# A minibinder against mouse butyrophilin-like protein 9

Our starting design is a 70-residue minibinder that lays one of its strands alongside a strand of its target, the Ig-like V-type domain of mouse butyrophilin-like protein 9.

Here is the target: GSGSDPHISLQGFSGEGIQLQCSSSGWYPKPKVQWRGHQGQCLSPESEAITQNAQGLFSLETSVIVRGGAHSNVSCIIQNPLLPQKKEFV

And here is the starting design: NNEENKDEEPGSLIVIVFALRLPDGRFFNFAFQSKTEPSQERIERIGKRRARQMGFSPEDVLNAIRSLFQ

In silico complex, binder last:
């Protein structure tokens, strides 16, 4: 499955930064997750947790801290690992 | 209730979620499915439509999307 209810929410503030969490559920198999920021820059997650429910479906929660101002817009990309992860010279 | 990008079926390869900080301080959050990494134009089109549906300024959302690519 390709997941349900994907969203990013504000979790809080950390120093001069904003902590954002990306979450989604209903994935099968276990999904891959990436964070991207300004100009497509890959961001390292602050945390990542993937859990499995009684039906065998995966839920994910991953967070990043983004600093200030005009560069605080982000995206979270969630992919089925059995498929191409990104389009690079395919 | 919520449409989605109908170009893609459920089970498409990629789900992309955006969080955009708007001038009023709120975060505008939207998501869609895509077979491949979407073009900036497609992201803008979807984002503006979602902004109108949710009562956010399409212009503010468009500007925020553009800042991601610049």
């Amino acid at each position: 499955g390709s997941g349900s209810d994907p969203h990013i929410s504000l979790q809080g503030f950390s120093g001069e930064g904003i902590q954002l969490q990306c979450s989604s559920s209903g994935w099968y198999p276990k999904p891959k997750v990436q964070w991207r920021g300004h100009q497509g820059q890959c961001l390292s997650p602050e945390s990542e947790a993937i859990t499995q429910n009684a039906q065998g479906l995966f839920s994910l929660e991953t967070s990043v801290i983004v600093r200030g101002g005009a560069h605080s817009n982000v995206s979270c990309i969630i992919q089925n690992p059995l498929l191409p992860q990104k389009k690079e010279f395919v | 209730n919520n449409e989605e990008n109908k170009d893609e079926e459920p089970g498409s390869l990629i789900v992309i979620v955006f969080a955009l900080r708007l001038p009023d301080g709120r975060f505008f959050n939207f998501a869609f499915q895509s077979k491949t990494e979407p073009s900036q134009e497609r992201i803008e089109r979807i984002g503006k439509r979602r902004a109108r549906q949710m009562g956010f300024s399409p212009e503010d959302v468009l500007n925020a999307i553009r800042s991601l690519f610049q």

All the structures and binding outcomes we discuss come from computation, not from measurement.

The binder's first strand pairs with the target through backbone hydrogen bonds, from its Val15, Val17 and Ala19 to target Ile78, Cys76 and Val74. Those three side chains face a patch around target Pro6, Ile8 and Trp27. On the strand's other face, binder Ile16 and Phe18 meet target Ile77 and Ser75. The binder's second strand lies by the target's N-terminal segment, and its third helix reaches target Gly37 to Gln39 and Asn73.

We compare each design with its parent sequence, meaning the best one so far.

## The paired strand and the loop before it

We begin with Val15→Ala, at a binder valine resting against target Pro6 and Trp27. Predicted affinity is higher, and this becomes the parent sequence. Alanine keeps both contacts and the backbone bond to target Ile78. Elsewhere, binder Val17 gains contact with target Cys76 and binder Gln33 bonds to target Gly3 and Asp5, while binder Glu37 loses its salt bridge to target Arg36. A smaller side chain may let the two proteins settle closer together.

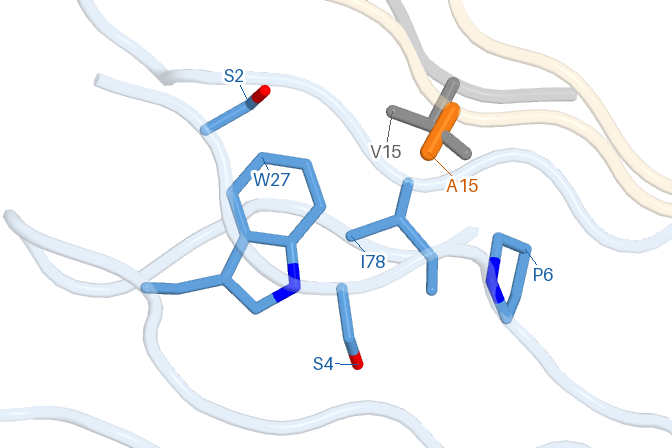
Val15→Ala, with the old side chain in gray, the new one in orange, and target residues including Pro6, Trp27 and Ile78 in blue. These views use one predicted model apiece and draw its polar contacts as dashes; the description keeps to bonds found in a majority of the models.

Next door, Ile16→Trp replaces a binder residue lying against target Ser75 and Ile77. This design comes out far behind in the prediction. Tryptophan holds on to Ile77 alone, and binder Val17 loses target Cys76. The bulky ring probably disturbs the fit between the strands.

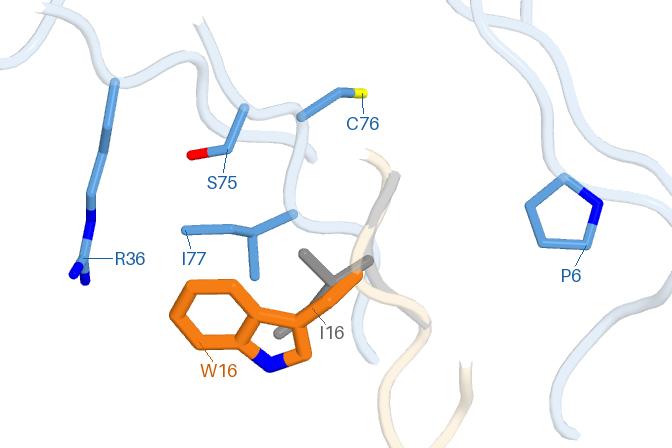
Ile16→Trp, with target residues including Ser75, Cys76 and Ile77.

Ser12→Asn changes a binder loop residue whose backbone hydrogen-bonds to target Ser2. Predicted affinity stays about level. Asparagine finds no lasting partner, and binder Glu37 regains its salt bridge, so the loop bond seems dispensable or easily offset. We keep serine.

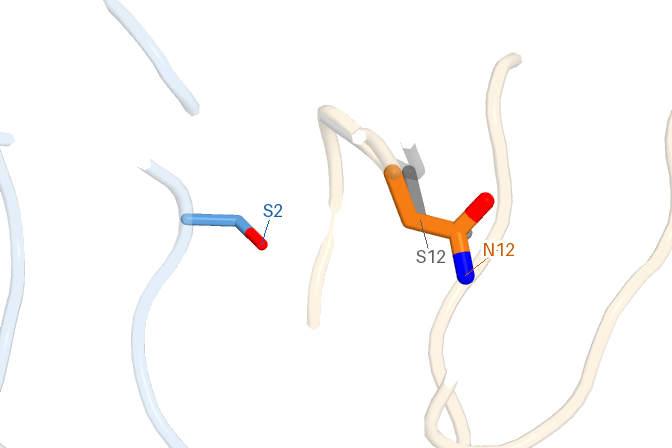
Ser12→Asn beside target Ser2.

Back at the binder isoleucine over target Ser75 and Ile77, we have Ile16→Asn. Predicted affinity is much lower. The binder adopts a different pose, with asparagine only grazing target Val74 and Ser75. A polar amide is plausibly costly to bury here without hydrogen-bond partners.

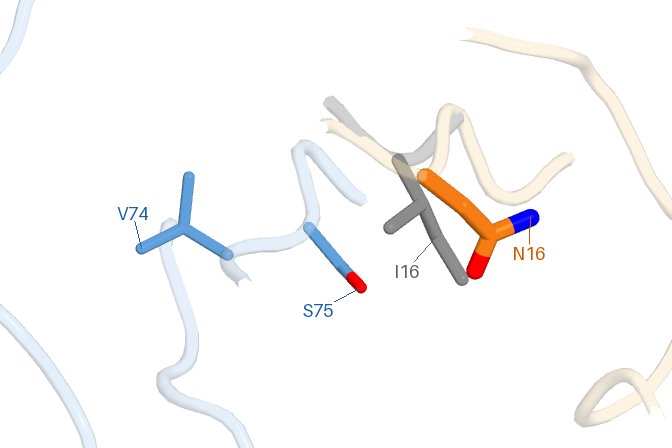
Ile16→Asn near target Val74 and Ser75, with the old binder laid onto the new pose.

On the same face, Phe18→Val replaces the binder ring covering target Ser75. The design comes out behind in the prediction. Valine scarcely reaches target Val74 and Ser75, suggesting that it is too short to cover this surface, however well it suits a strand.

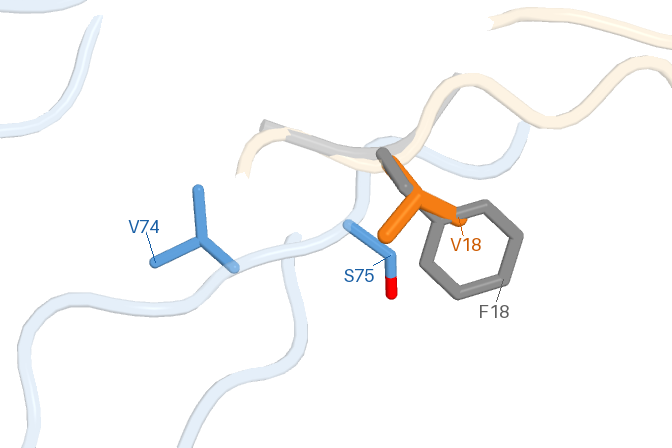
Phe18→Val with target Val74 and Ser75.

Now take Ile16→Ala, again at the binder's contact with target Ser75 and Ile77. The prediction is essentially unchanged, and isoleucine stays. Alanine merely brushes target Cys76 and Ile77, while neighboring contacts are both gained and lost. Apparently this position can give up packing more easily than it can accept a large ring or an amide.

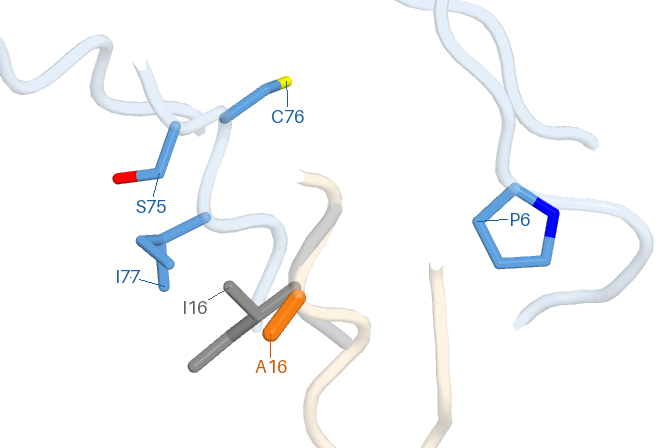
Ile16→Ala with target Pro6, Ser75, Cys76 and Ile77.

## Around target Ile8

In the binder's second strand, Asn29→Gln changes a residue that has only a glancing contact with target Ile8 in the parent sequence. This design comes out ahead in the prediction, and we carry it forward. Glutamine hydrogen-bonds to the backbone of Ile8 and also nestles against that residue. Its extra methylene likely supplies the reach, even though contacts from binder Arg21 and Phe27 to target Ile18, and from binder Ala31 to target Pro6, fall away.

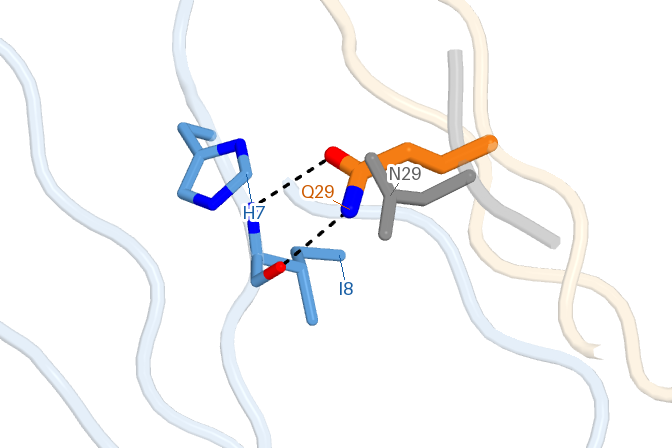
Asn29→Gln with target His7 and Ile8.

Ala19→Leu sits in the binder's first strand, where alanine touches target Ile8 and shares a backbone bond with target Val74. Predicted affinity is higher, so leucine joins the parent sequence. It preserves both interactions and extends to target Leu20, probably filling hydrophobic space that a methyl group leaves open.

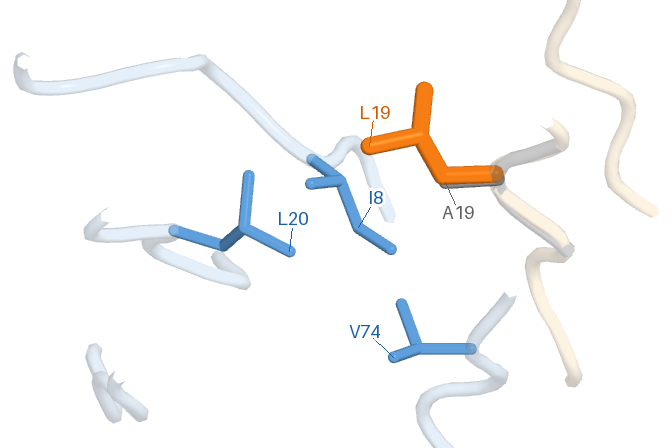
Ala19→Leu with target Ile8, Leu20 and Val74.

## The binder's two ends and the strands between

Asp7→Asn removes a charge from the binder's first helix, at a residue with no stable target contact. Predicted affinity hardly moves, and the mutation is left behind. Asparagine makes no lasting contact either, which likely explains the indifference.

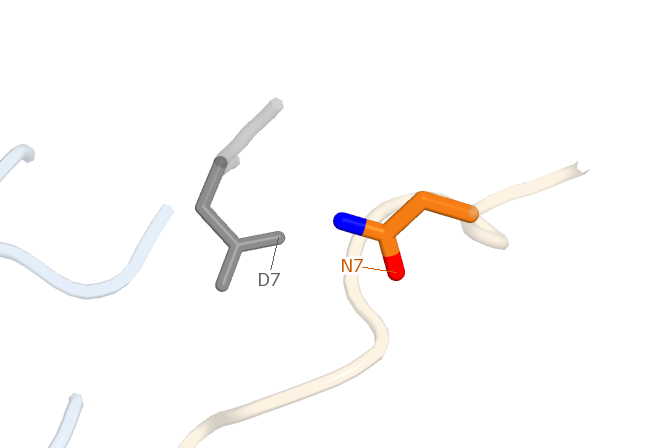
Asp7→Asn, with the old binder laid onto the new pose and no target residue near enough to draw.

In the following binder loop, Glu9→Thr replaces another acidic residue without a regular partner. The design ties with the parent sequence in the prediction, so glutamate stays. Threonine also fails to engage the target, and the charge seems to matter little.

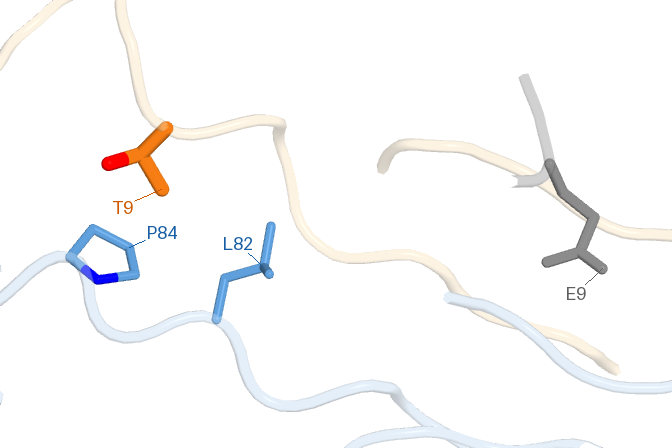
Glu9→Thr with target Leu82 and Pro84, the old binder overlaid on the new pose.

Ser67→Thr takes us to the binder's third helix, where serine hydrogen-bonds to target Asn73 and, through its backbone, to target His38 and Gln39. We see about the same predicted affinity and retain serine. Threonine keeps the Asn73 and Gln39 bonds but loses His38. The hydroxyl common to both side chains may make them interchangeable.

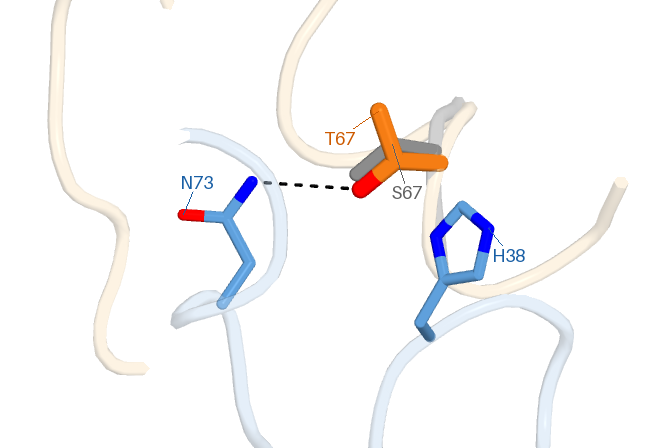
Ser67→Thr with target His38 and Asn73.

With Phe69→Met, we change a binder residue that just skims target Gln39. The design comes out about even in the prediction and is not kept. Methionine has no persistent contact, bonds from binder Ser67 to target Asn73 and binder Gln70 to target Gln39 disappear, and binder Glu8 approaches the like-charged target Asp5. The contacts do not explain why this costs so little.

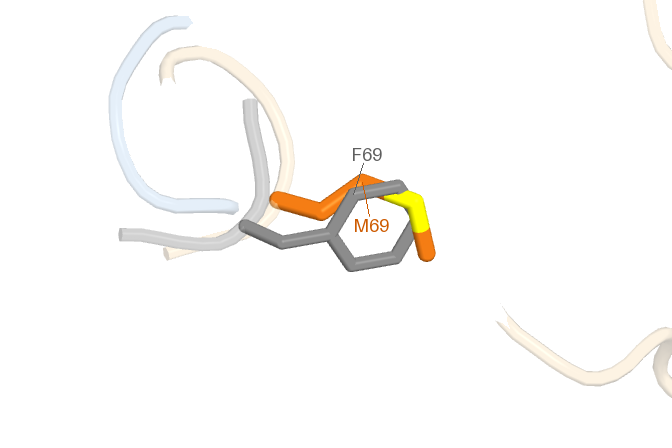
Phe69→Met, with no target residue close enough to show.

The next design combines Asn5→Glu, Ala15→Val and Leu68→Lys. Binder Asn5 has no regular partner, Ala15 sits on target Pro6 and Trp27, and Leu68 lies against target Gly37, Asn73 and Val74, with a backbone bond to target Gly40. Predicted affinity is far lower. Glutamate remains unengaged and valine keeps alanine's partners, but binder Val17 loses target Cys76. Lysine gives up leucine's contacts and only brushes target His38 and Gln39. Both crowding at position 15 and charge at position 68 could contribute, though we cannot apportion the loss.

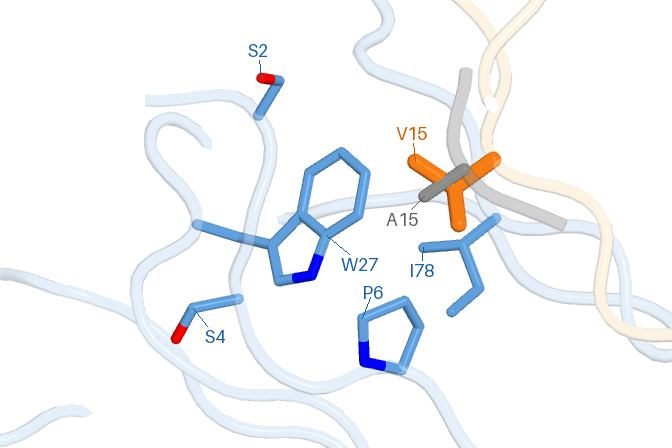
Ala15→Val with target residues including Pro6, Trp27 and Ile78.

Ala15→Leu changes only the binder residue over target Pro6 and Trp27. In the prediction, it falls far behind the parent sequence. Leucine retains those contacts and the backbone bond, yet binder Ser12, Val17 and Ala31 lose target Ser2, Cys76 and Asp5, respectively. Together with the valine result, this suggests a tight space where extra bulk displaces the neighbors.

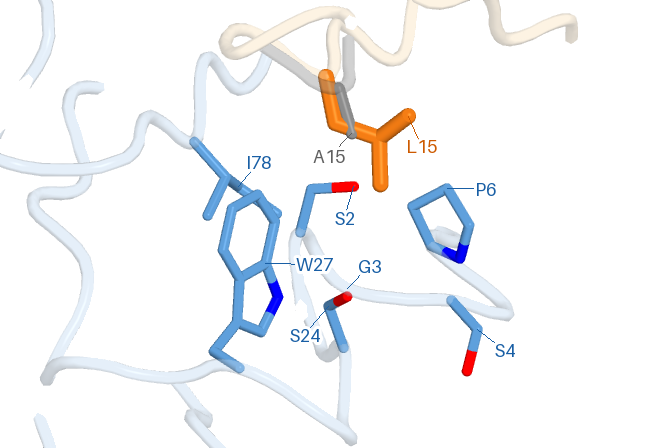
Ala15→Leu with target residues including Ser2, Pro6, Trp27 and Ile78.

In the binder's first helix, Lys6→Leu swaps a charged residue with no sustained target contact for a hydrophobic one. Predicted affinity is much the same, and lysine remains. Leucine apparently finds no target surface to settle against.

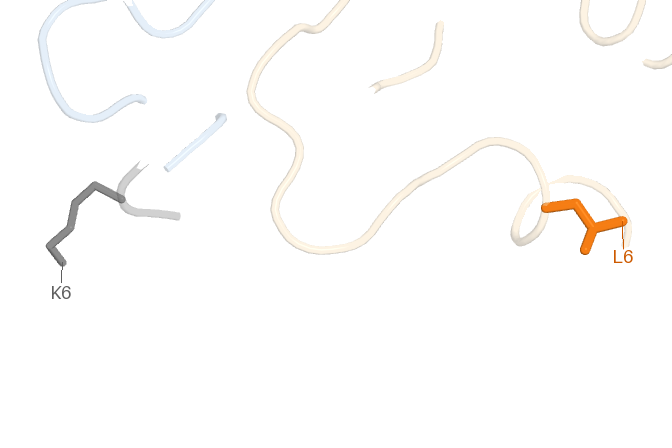
Lys6→Leu, with the old binder superimposed on the new pose and no target residue within drawing range.

Glu9→Lys reverses the charge at a binder loop position that lacks a steady partner. The prediction shows no real difference, so the parent sequence stands. Lysine forms no lasting contact, consistent with a site indifferent to negative, neutral or positive side chains.

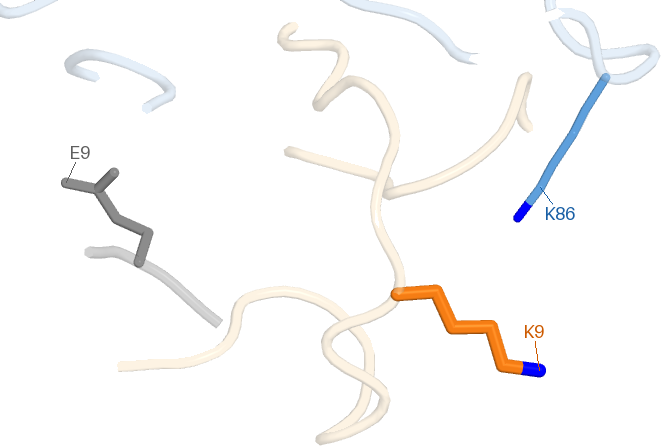
Glu9→Lys with target Lys86, the old binder laid onto the new pose.

Asn5→His puts a ring into the binder's first helix, where asparagine has no consistent hold on the target. This design comes out level in the prediction and is set aside. Histidine is equally unengaged, presumably because the position lies outside the working interface.

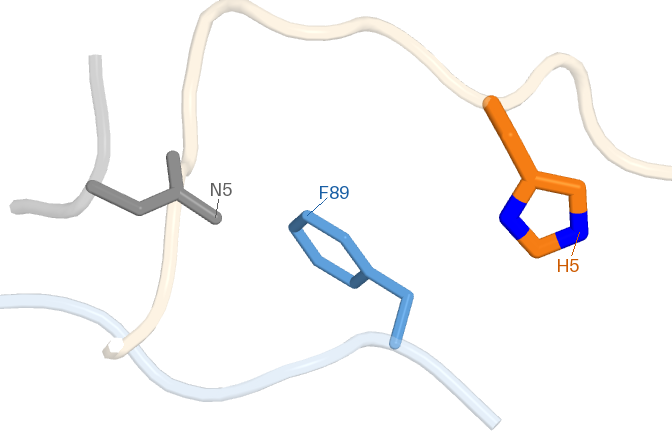
Asn5→His with target Phe89, the old binder overlaid on the new pose.

Now consider Ile14→Lys, Gln33→Arg and Leu68→Met together. Binder Ile14 rests on target Gln79, Gln33 hydrogen-bonds to target Ser2, Gly3 and Asp5, and Leu68 lies against target Gly37, Asn73 and Val74. Predicted affinity is higher, and all three mutations are kept. Lysine still rests on Gln79. Arginine bonds to the backbones of Ser2 and Gly3 and forms a salt bridge with Asp5. Methionine preserves leucine's packing, while its backbone bond shifts from target Gly40 to Gln39. Nearby, binder Ala64 and Gln70 gain hydrogen bonds, though the loop at binder Ser12 and Leu13 loses some contacts. The salt bridge is a plausible contributor, but no design isolates any of these mutations.

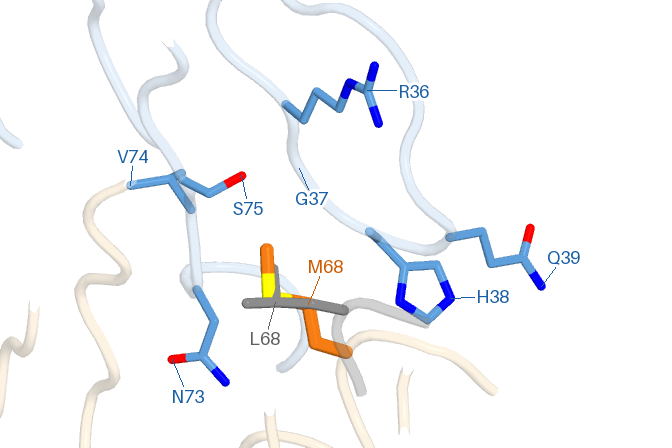
Leu68→Met with target residues including Gly37, Gln39, Asn73 and Val74.

## The whole interface

That design is the best overall, far ahead of the start in the prediction, and its interface is modelled with confidence. It carries Ile14→Lys, Val15→Ala, Ala19→Leu, Asn29→Gln, Gln33→Arg and Leu68→Met.

Its sequence is: NNEENKDEEPGSLKAIVFLLRLPDGRFFQFAFRSKTEPSQERIERIGKRRARQMGFSPEDVLNAIRSMFQ

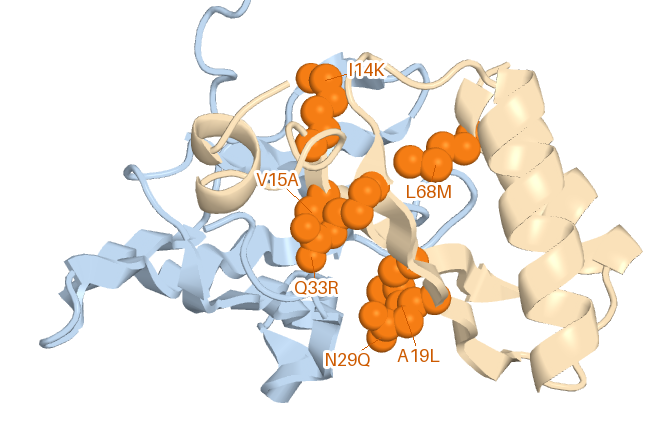
The final complex, with the target in pale blue, the binder in pale orange, and side chains that differ from the start as orange spheres.

So what does this target want? The predictions favor a binder strand paired with target Val74 to Ile78, with each side chain sized to its place. That means a small alanine at binder position 15, facing target Pro6 and Trp27, and a larger hydrophobic residue at 19, reaching target Ile8 and Leu20, with binder Val17 packed between them. On the other face, they favor phenylalanine over valine at 18 and accept isoleucine or alanine at 16.

Around that strand, they favor glutamine at binder position 29, long enough to bond to target Ile8 and lie against it. Lysine at 14, arginine at 33 and methionine at 68 are supported only as a set, which offers a positive charge to target Asp5 and keeps nonpolar packing by target Gly37 and Val74.

The predictions disfavor bulk at binder position 15, tryptophan or asparagine at 16 and, less certainly, lysine at 68. Single mutations near the binder's N-terminus make little difference, so the predicted gains lie where side chains meet the target, along and beside the paired strand.